# Tuning a minibinder against a GIY-YIG domain protein

The target is a bacterial GIY-YIG domain-containing protein.

Target sequence: MEGSHPAQGWSALGGSGRLLILYMHYVYIIRSDKNGKLYKGSTCDLKTRLREHNSGVTQSTKAYAPWRLVYYAVFADKTDALREELFLKSGKGRERVNFLLANTLVRCQNTKNIGGVA

Starting binder sequence: DSGIVNSELYLDDNPEEFPRLLMSEARKRGLKIRKIEFVILPSENPKRPPARIRISFIGKAEEMRKLLDEVIKEYEEAQ

Modelled complex:
């Protein structure tokens, strides 16, 4: 398993000298610059997947390239990521996506800064 | 309650570093991150666009606050 993993993970050396590798799992939403459509997916290598969507190798998205990343979520557990992807594709998930992205889809001058904790 | 606790942050550059620092520090403390969400905000410089970040914890709000204080400190020092 080469090309698609190293860019998304990192490693830490523990106290016993063990190499600890964390693979992250991403659920993402991209928006077409052509027609504003959203596409929702999951991957372990977000940068590579975004390039694939924009290079025309993915049948379901090639017609409306270019695509721009507007949201992603990071999980340590793949099952949690897949569960979230299914949720975001559901009716309730669509409502949440519309809420989260309402201000993101407005031009940059209307960005809401909700600050840090408290 | 060891339920879900949420927090929201704004980061104006280098948001890729933040999840690494957060997950590493949470692991050290035995705390569980449920998910880290990034809403990508519009930017004239799209290479490292700003993001609104929402973090979901399994645990107590005080534990989340202490974790976030340390991670934000480390993040800002790395800039």
């Amino acid at each position: 398993m080469e090309g698609s993993h190293p860019a998304q993970g990192w490693s830490a050396l523990g106290g016993s000298g063990r190499l600890l590798i964390l693979y992250m799992h991403y659920v993402y939403i991209i928006r077409s610059d052509k027609n504003g459509k959203l596409y929702k997916g999951s991957t372990c290598d977000l940068k590579t997947r975004l390039r694939e969507h924009n290079s025309g190798v993915t049948q379901s998205t090639k017609a409306y390239a270019p695509w721009r990343l507007v949201y992603y979520a990071v999980f340590a557990d793949k099952t949690d990521a897949l569960r979230e992807e299914l949720f975001l594709k559901s009716g309730k998930g669509r409502e949440r996506v519309n809420f989260l992205l309402a201000n993101t889809l407005v031009r940059c001058q209307n960005t809401k800064n909700i600050g840090g904790v408290a | 309650d060891s339920g879900i606790v949420n927090s929201e942050l704004y980061l104006d550059d280098n948001p890729e570093e933040f999840p690494r620092l957060l997950m590493s520090e949470a692991r050290k403390r035995g705390l569980k991150i449920r998910k880290i969400e990034f809403v990508i905000l519009p930017s004239e410089n799209p290479k490292r666009p700003p993001a609104r970040i929402r973090i979901s914890f399994i645990g107590k709000a005080e534990e989340m606050r202490k974790l976030l204080d340390e991670v934000i400190k480390e993040y800002e020092e790395a800039q």

Nothing here is measured in a lab: every structure and every effect on binding is a model's prediction.

## Round 1: L9->V and E37->D

Is L9->V with E37->D an upgrade over the parent, here the starting binder? No, it is predicted to be a large downgrade. Binder E37, on strand 2, hydrogen-bonds to target Y71 and forms a salt bridge with target R96. The shorter aspartate keeps the hydrogen bond but loses the bridge, a plausible cost. Position 9, on strand 1, has no lasting target contact either way, though it could affect the fold.

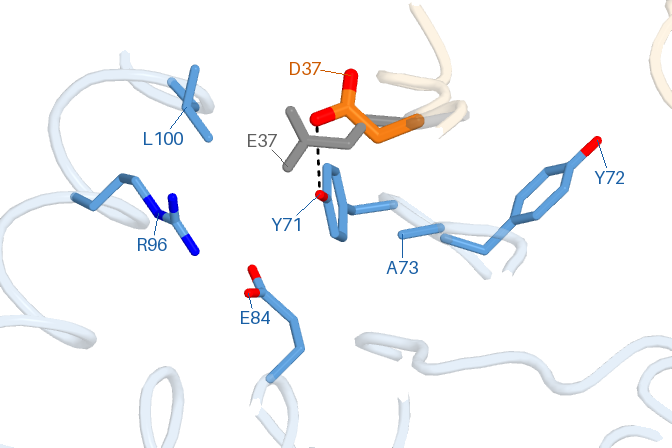
E37->D near target Y71, E84 and R96, with the old side chain gray, the new one orange and target residues blue. Here and below, any dashes link polar atoms that lie close in one sampled model; the discussion ignores those that don't recur across predictions.

## Round 2: E16->F and R20->E

Is the E16->F, R20->E variant worse at binding than the parent? No, it is predicted to be better, and it becomes the new parent. On helix 1, binder position 16 trades a salt bridge with target K47 for packing against target L69 and Y72. Position 20 moves from target W10 to M24 as the binder shifts. Covering nonpolar surface with a ring may be worth more than the ion pair, though either replacement could contribute.

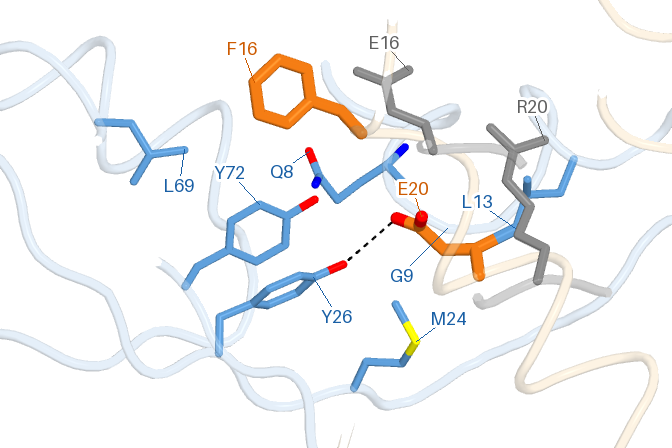
E16->F and R20->E with target M24, L69 and Y72.

## Round 3: I36->W and R54->H

Is the I36->W, R54->H variant worth synthesizing for tighter binding? No, its predicted binding is far worse. The tryptophan keeps strand 2's backbone hydrogen bond to target V74 and adds packing against target M24 and V74, but binder F38 loses its own contact with V74. The bulky ring may be displacing its neighbor. Position 54, on strand 3, has no steady partner before or after.

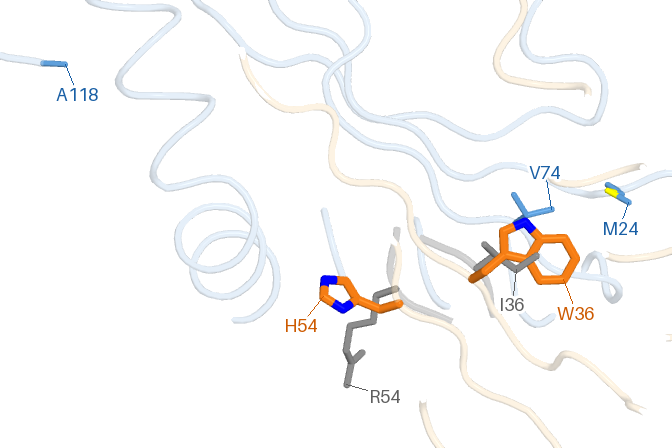
I36->W and R54->H with target M24 and V74.

## Round 4: E20->N and M23->F

Would E20->N and M23->F make the complex more or less stable? Less stable, the model predicts. Binder position 20 stays against target M24, while position 23, a helical turn along, leaves target A76 for M24, V74 and F75. The ring finds nonpolar partners, so the contacts alone do not explain the decline.

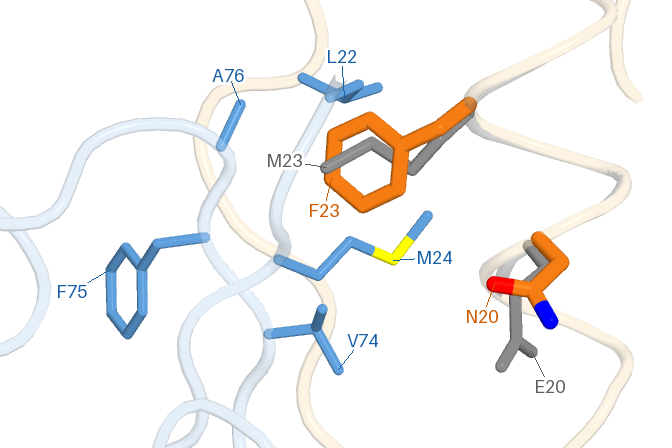
E20->N and M23->F with target M24, V74, F75 and A76, the old binder overlaid on the new pose.

## Round 5: E17->M and S24->N

How should the E17->M, S24->N variant rank against the parent? Level with it in predicted binding, so the parent stays. On helix 1, binder E17 only grazes target K47, and binder S24 only grazes target L20. Neither new side chain finds a steady partner, and there was probably little to lose.

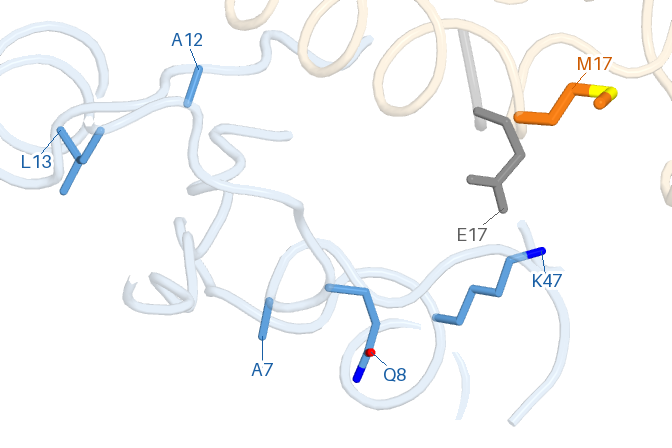
E17->M with target Q8, L13 and K47.

## Round 6: E25->A and K28->Q

Would the E25->A, K28->Q variant be preferred for engaging the target? No, neither it nor the parent is predicted to bind better, and the parent is kept. Both helix positions lack lasting target contacts before and after, which may be why removing their charges matters so little.

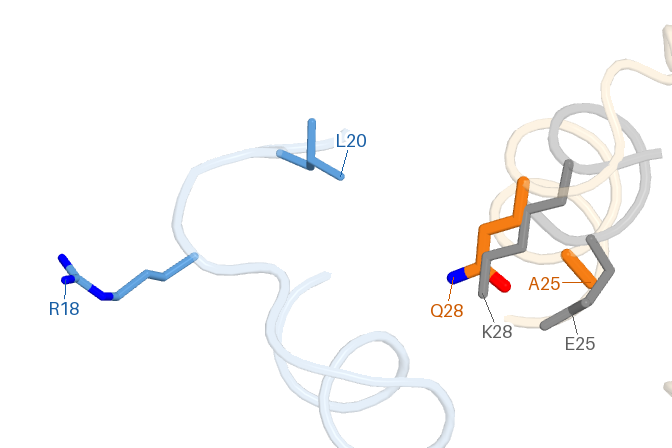
E25->A and K28->Q with target R18 and L20.

## Round 7: F16->S and E20->S

Is F16->S with E20->S an upgrade? No, it is a predicted downgrade. Binder S20 still rests against target M24, but S16 gives up the ring's packing with target L69 and Y72 and merely brushes the target's N-terminal residues. A small polar side chain seems a poor substitute on that nonpolar patch.

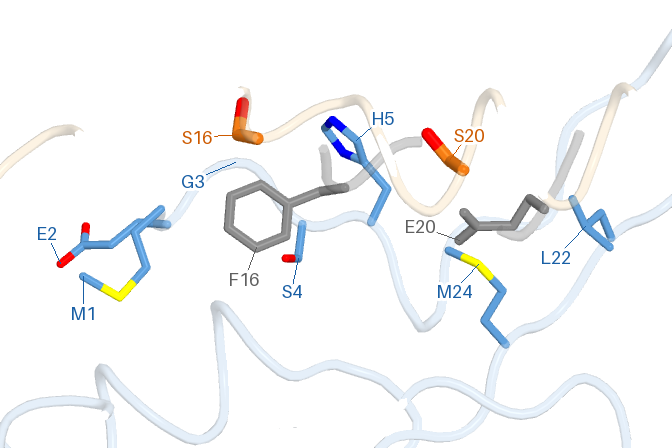
F16->S and E20->S with target G3, S4, H5 and M24.

## Round 8: S24->A and R34->E

Is the S24->A, R34->E variant worse at binding than the parent? Yes, it is computed to be worse. Binder position 24 loses its faint touch on target L20. On strand 2, R34 skims target V74 and F75, and the glutamate skims only F75. The charge reversal may matter, but such marginal contacts offer no clear explanation.

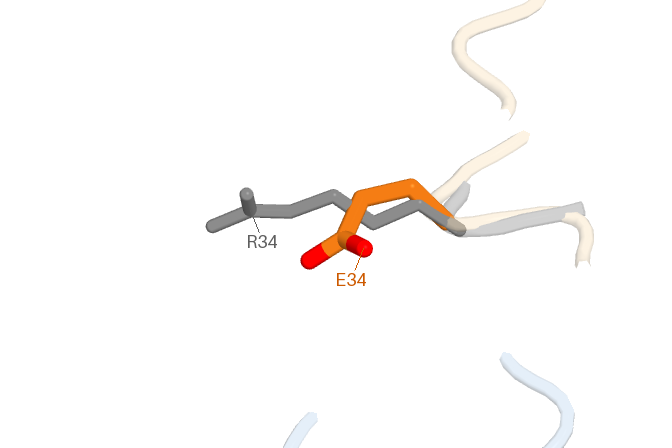
R34->E, the old binder overlaid on the new pose, with no target residue near enough to draw.

## Round 9: M23->I and E37->P

Is the M23->I, E37->P variant worth making for tighter binding? No, it is expected to bind far worse. Proline at binder position 37 loses the hydrogen bond and packing with target Y71, along with the salt bridge to target R96. It also lacks a backbone NH and generally fits strands poorly. Position 23 moves from target A76 to M24 and may share the blame.

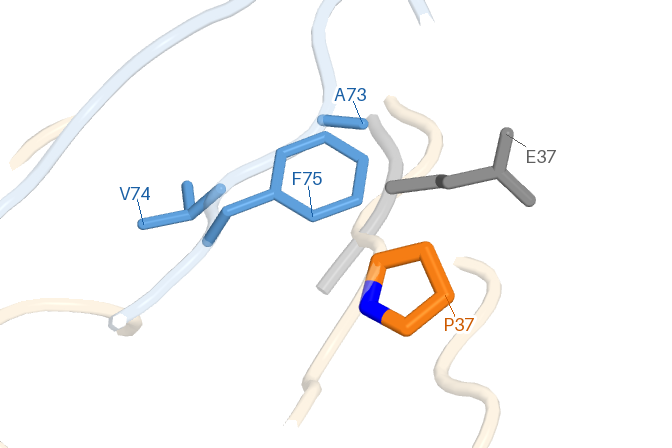
E37->P with target A73, V74 and F75, the old binder overlaid on the new pose.

## Round 10: F38->Y and I40->Y

With F38->Y and I40->Y, would the complex be more or less stable? About equally stable in the model, so the parent stands. Both tyrosines preserve strand 2's backbone hydrogen bonds, to target Y72 and V70 respectively. Binder Y38 loses contact with target V74, while Y40 covers target L69, V70 and Y72 as isoleucine does. The intact strand pairing may explain the tolerance.

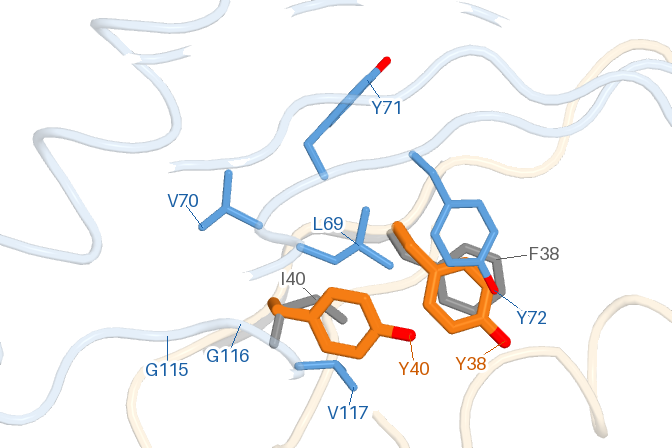
F38->Y and I40->Y with target L69, V70 and Y72, the old binder overlaid on the new pose.

## Round 11: E17->K and F38->Y

Where should the E17->K, F38->Y variant rank? Far below the parent in predicted binding. Binder Y38 again keeps target Y72 and loses V74, and position 17 stops grazing target K47. Lysine might be repelled by that positive neighbor. Alternatively, I40->Y may have masked a cost of F38->Y in round 10.

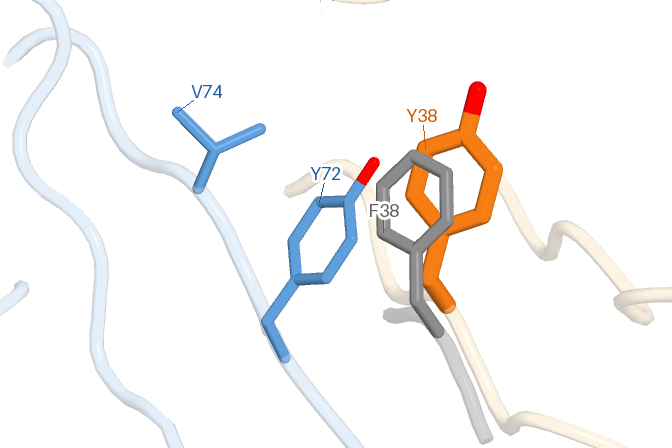
F38->Y with target Y72 and V74.

## Round 12: I36->T and F38->M

Would the I36->T, F38->M variant be preferred over the parent? No, the parent is predicted to bind far better. The backbone hydrogen bonds to target V74 and Y72 survive, but binder M38 lacks the ring's contact with V74. A polar threonine and a flexible methionine may suit this nonpolar stretch poorly, although the contact changes are modest for so large a drop.

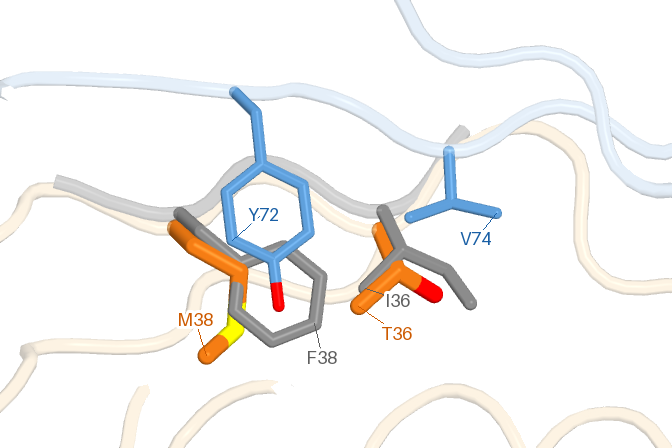
I36->T and F38->M with target Y72 and V74.

## Round 13: E17->V and I36->V

Is E17->V with I36->V an upgrade? No, the model calls it a downgrade. Binder V36 keeps the backbone hydrogen bond to target V74, and position 17 loses only a glancing contact with target K47. These contacts explain little, though valine's low helix propensity could count against it at 17.

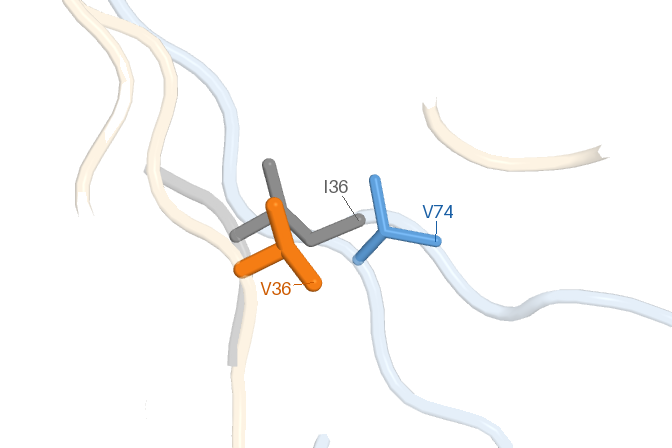
I36->V beside target V74.

## Round 14: S24->A and I36->A

Is the S24->A, I36->A variant worse at binding than the parent? No, it is predicted to be better, and both replacements carry forward. Binder A36 retains the backbone hydrogen bond to target V74, while A24 no longer brushes target L20. The larger change is elsewhere: the binder resettles, its F16 leaving target Y72 for L46, K47 and L50, and its F38 releasing target V74.

A smaller side chain at 36 may allow this seating, and alanine at 24 may steady the helix. Neither is tested alone, so neither gets sole credit.

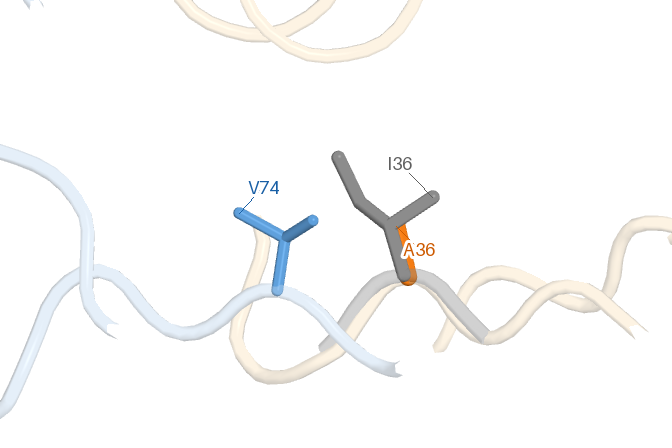
I36->A beside target V74.

## Round 15: F16->E and I40->L

Is the F16->E, I40->L variant worth synthesizing for tighter binding? No, it is expected to bind worse than the new parent. Binder L40 keeps isoleucine's contacts. E16 gains a salt bridge with target K47 but loses target L46 and L50, and helix 1 also sheds contacts with target Y23, Y72 and A76. The ion pair apparently cannot repay those losses.

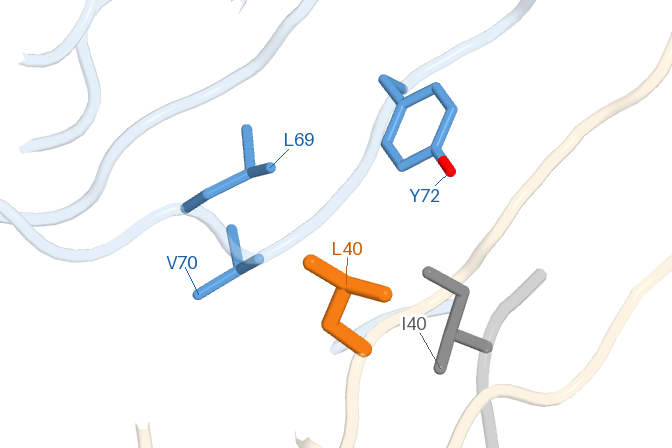
I40->L with target L69, V70 and Y72.

## Round 16: F16->D and A36->I

Would F16->D and A36->I leave the complex more or less stable? Less stable, by prediction. Binder D16 likewise pairs with target K47 and gives up both leucines, while binder P15 loses its hydrogen bond to target Y72. Isoleucine at 36 keeps the backbone bond to target V74. The result again suggests that position 16 favors a ring over an acid, though the reversal at 36 may contribute.

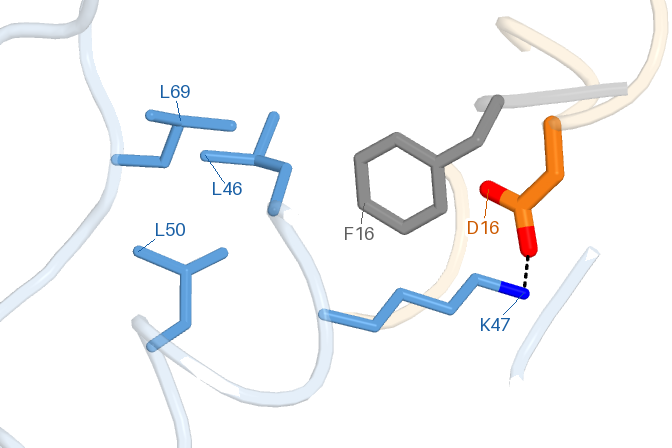
F16->D with target L46, K47 and L50.

## Round 17: M23->E and K35->V

How should the M23->E, K35->V variant rank against the parent? Far below it in modelled binding. On strand 2, binder K35 lies across target A73 and F75 and forms a salt bridge with target E84. Valine keeps only F75. Binder position 23 moves from target A76 to M24, and F16 slips off the target helix. The lost bridge and a new charge against nonpolar surface are both plausible costs.

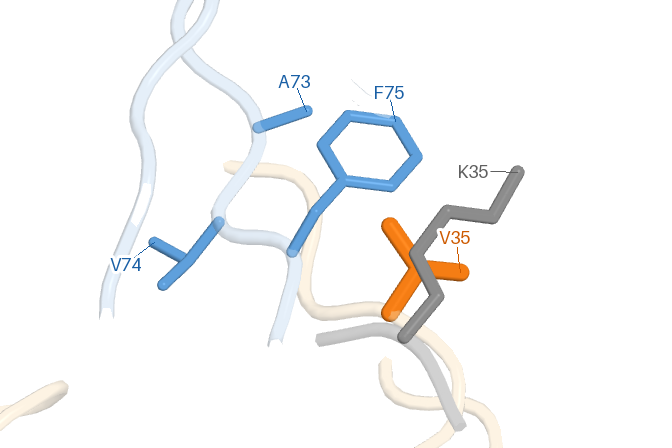
K35->V with target A73, V74 and F75, the old binder overlaid on the new pose.

## Round 18: P19->K and K35->Y

Would the P19->K, K35->Y variant be preferred for engaging the target? No, the parent's predicted binding is far better. The replacements remove binder P19, which rests against target Y72, and the lysine that pairs with target E84. The model cannot place this variant reliably, so its new contacts are unknown.

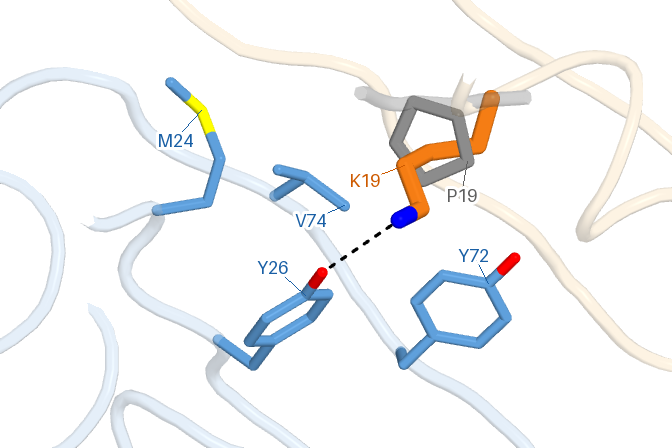
P19->K with target M24, Y26, Y72 and V74.

## Round 19: P19->L and A36->I

Is P19->L with A36->I an upgrade? No, it is a large predicted downgrade. Binder position 19 moves from target Y72 to V74, while I36 keeps its backbone bond. Along helix 1, P15 loses its hydrogen bond to target Y72, F16 loses target L50 and E20 loses target M24. The added bulk may unseat the helix.

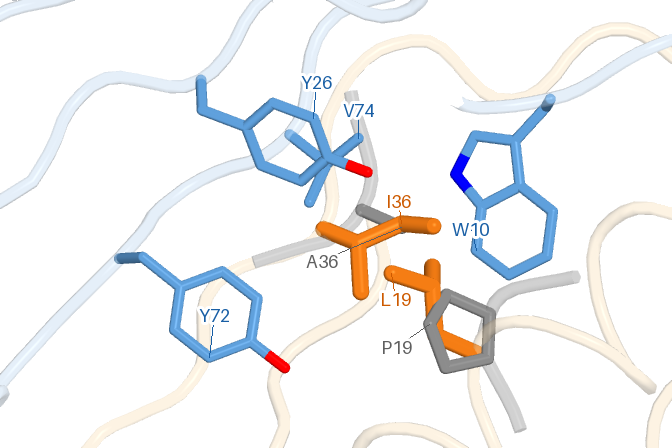
P19->L and A36->I with target Y72 and V74, the old binder overlaid on the new pose.

## What this target wants from a binder

The best design comes from round 14 and carries E16->F, R20->E, S24->A and I36->A. It is predicted to bind far better than the start, with a confidently modelled interface.

Final binder sequence: DSGIVNSELYLDDNPFEFPELLMAEARKRGLKIRKAEFVILPSENPKRPPARIRISFIGKAEEMRKLLDEVIKEYEEAQ

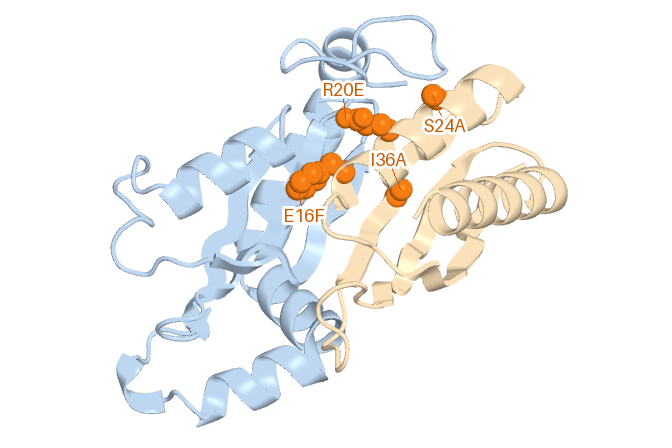
The final complex, with the target pale blue, the binder pale orange and side chains that differ from the start as orange spheres.

The predictions favor a binder strand paired with the target's strand, with backbone hydrogen bonds from positions 36, 38 and 40 to target V74, Y72 and V70. They favor a small alanine at 36, an aromatic ring at 38 and a sizeable hydrophobic side chain at 40. Long charged side chains, binder K35 and E37, reach target E84 and R96.

On helix 1, they favor phenylalanine at 16 against target L46, K47 and L50, a compact proline at 19 against target Y72, and binder E20 and M23 beside target M24 and A76.

They argue against small polar or acidic residues at 16, lysine at 17, extra bulk at 19 or 36, and giving up either salt bridge. Because every round changes two residues, these single-position preferences remain inferences.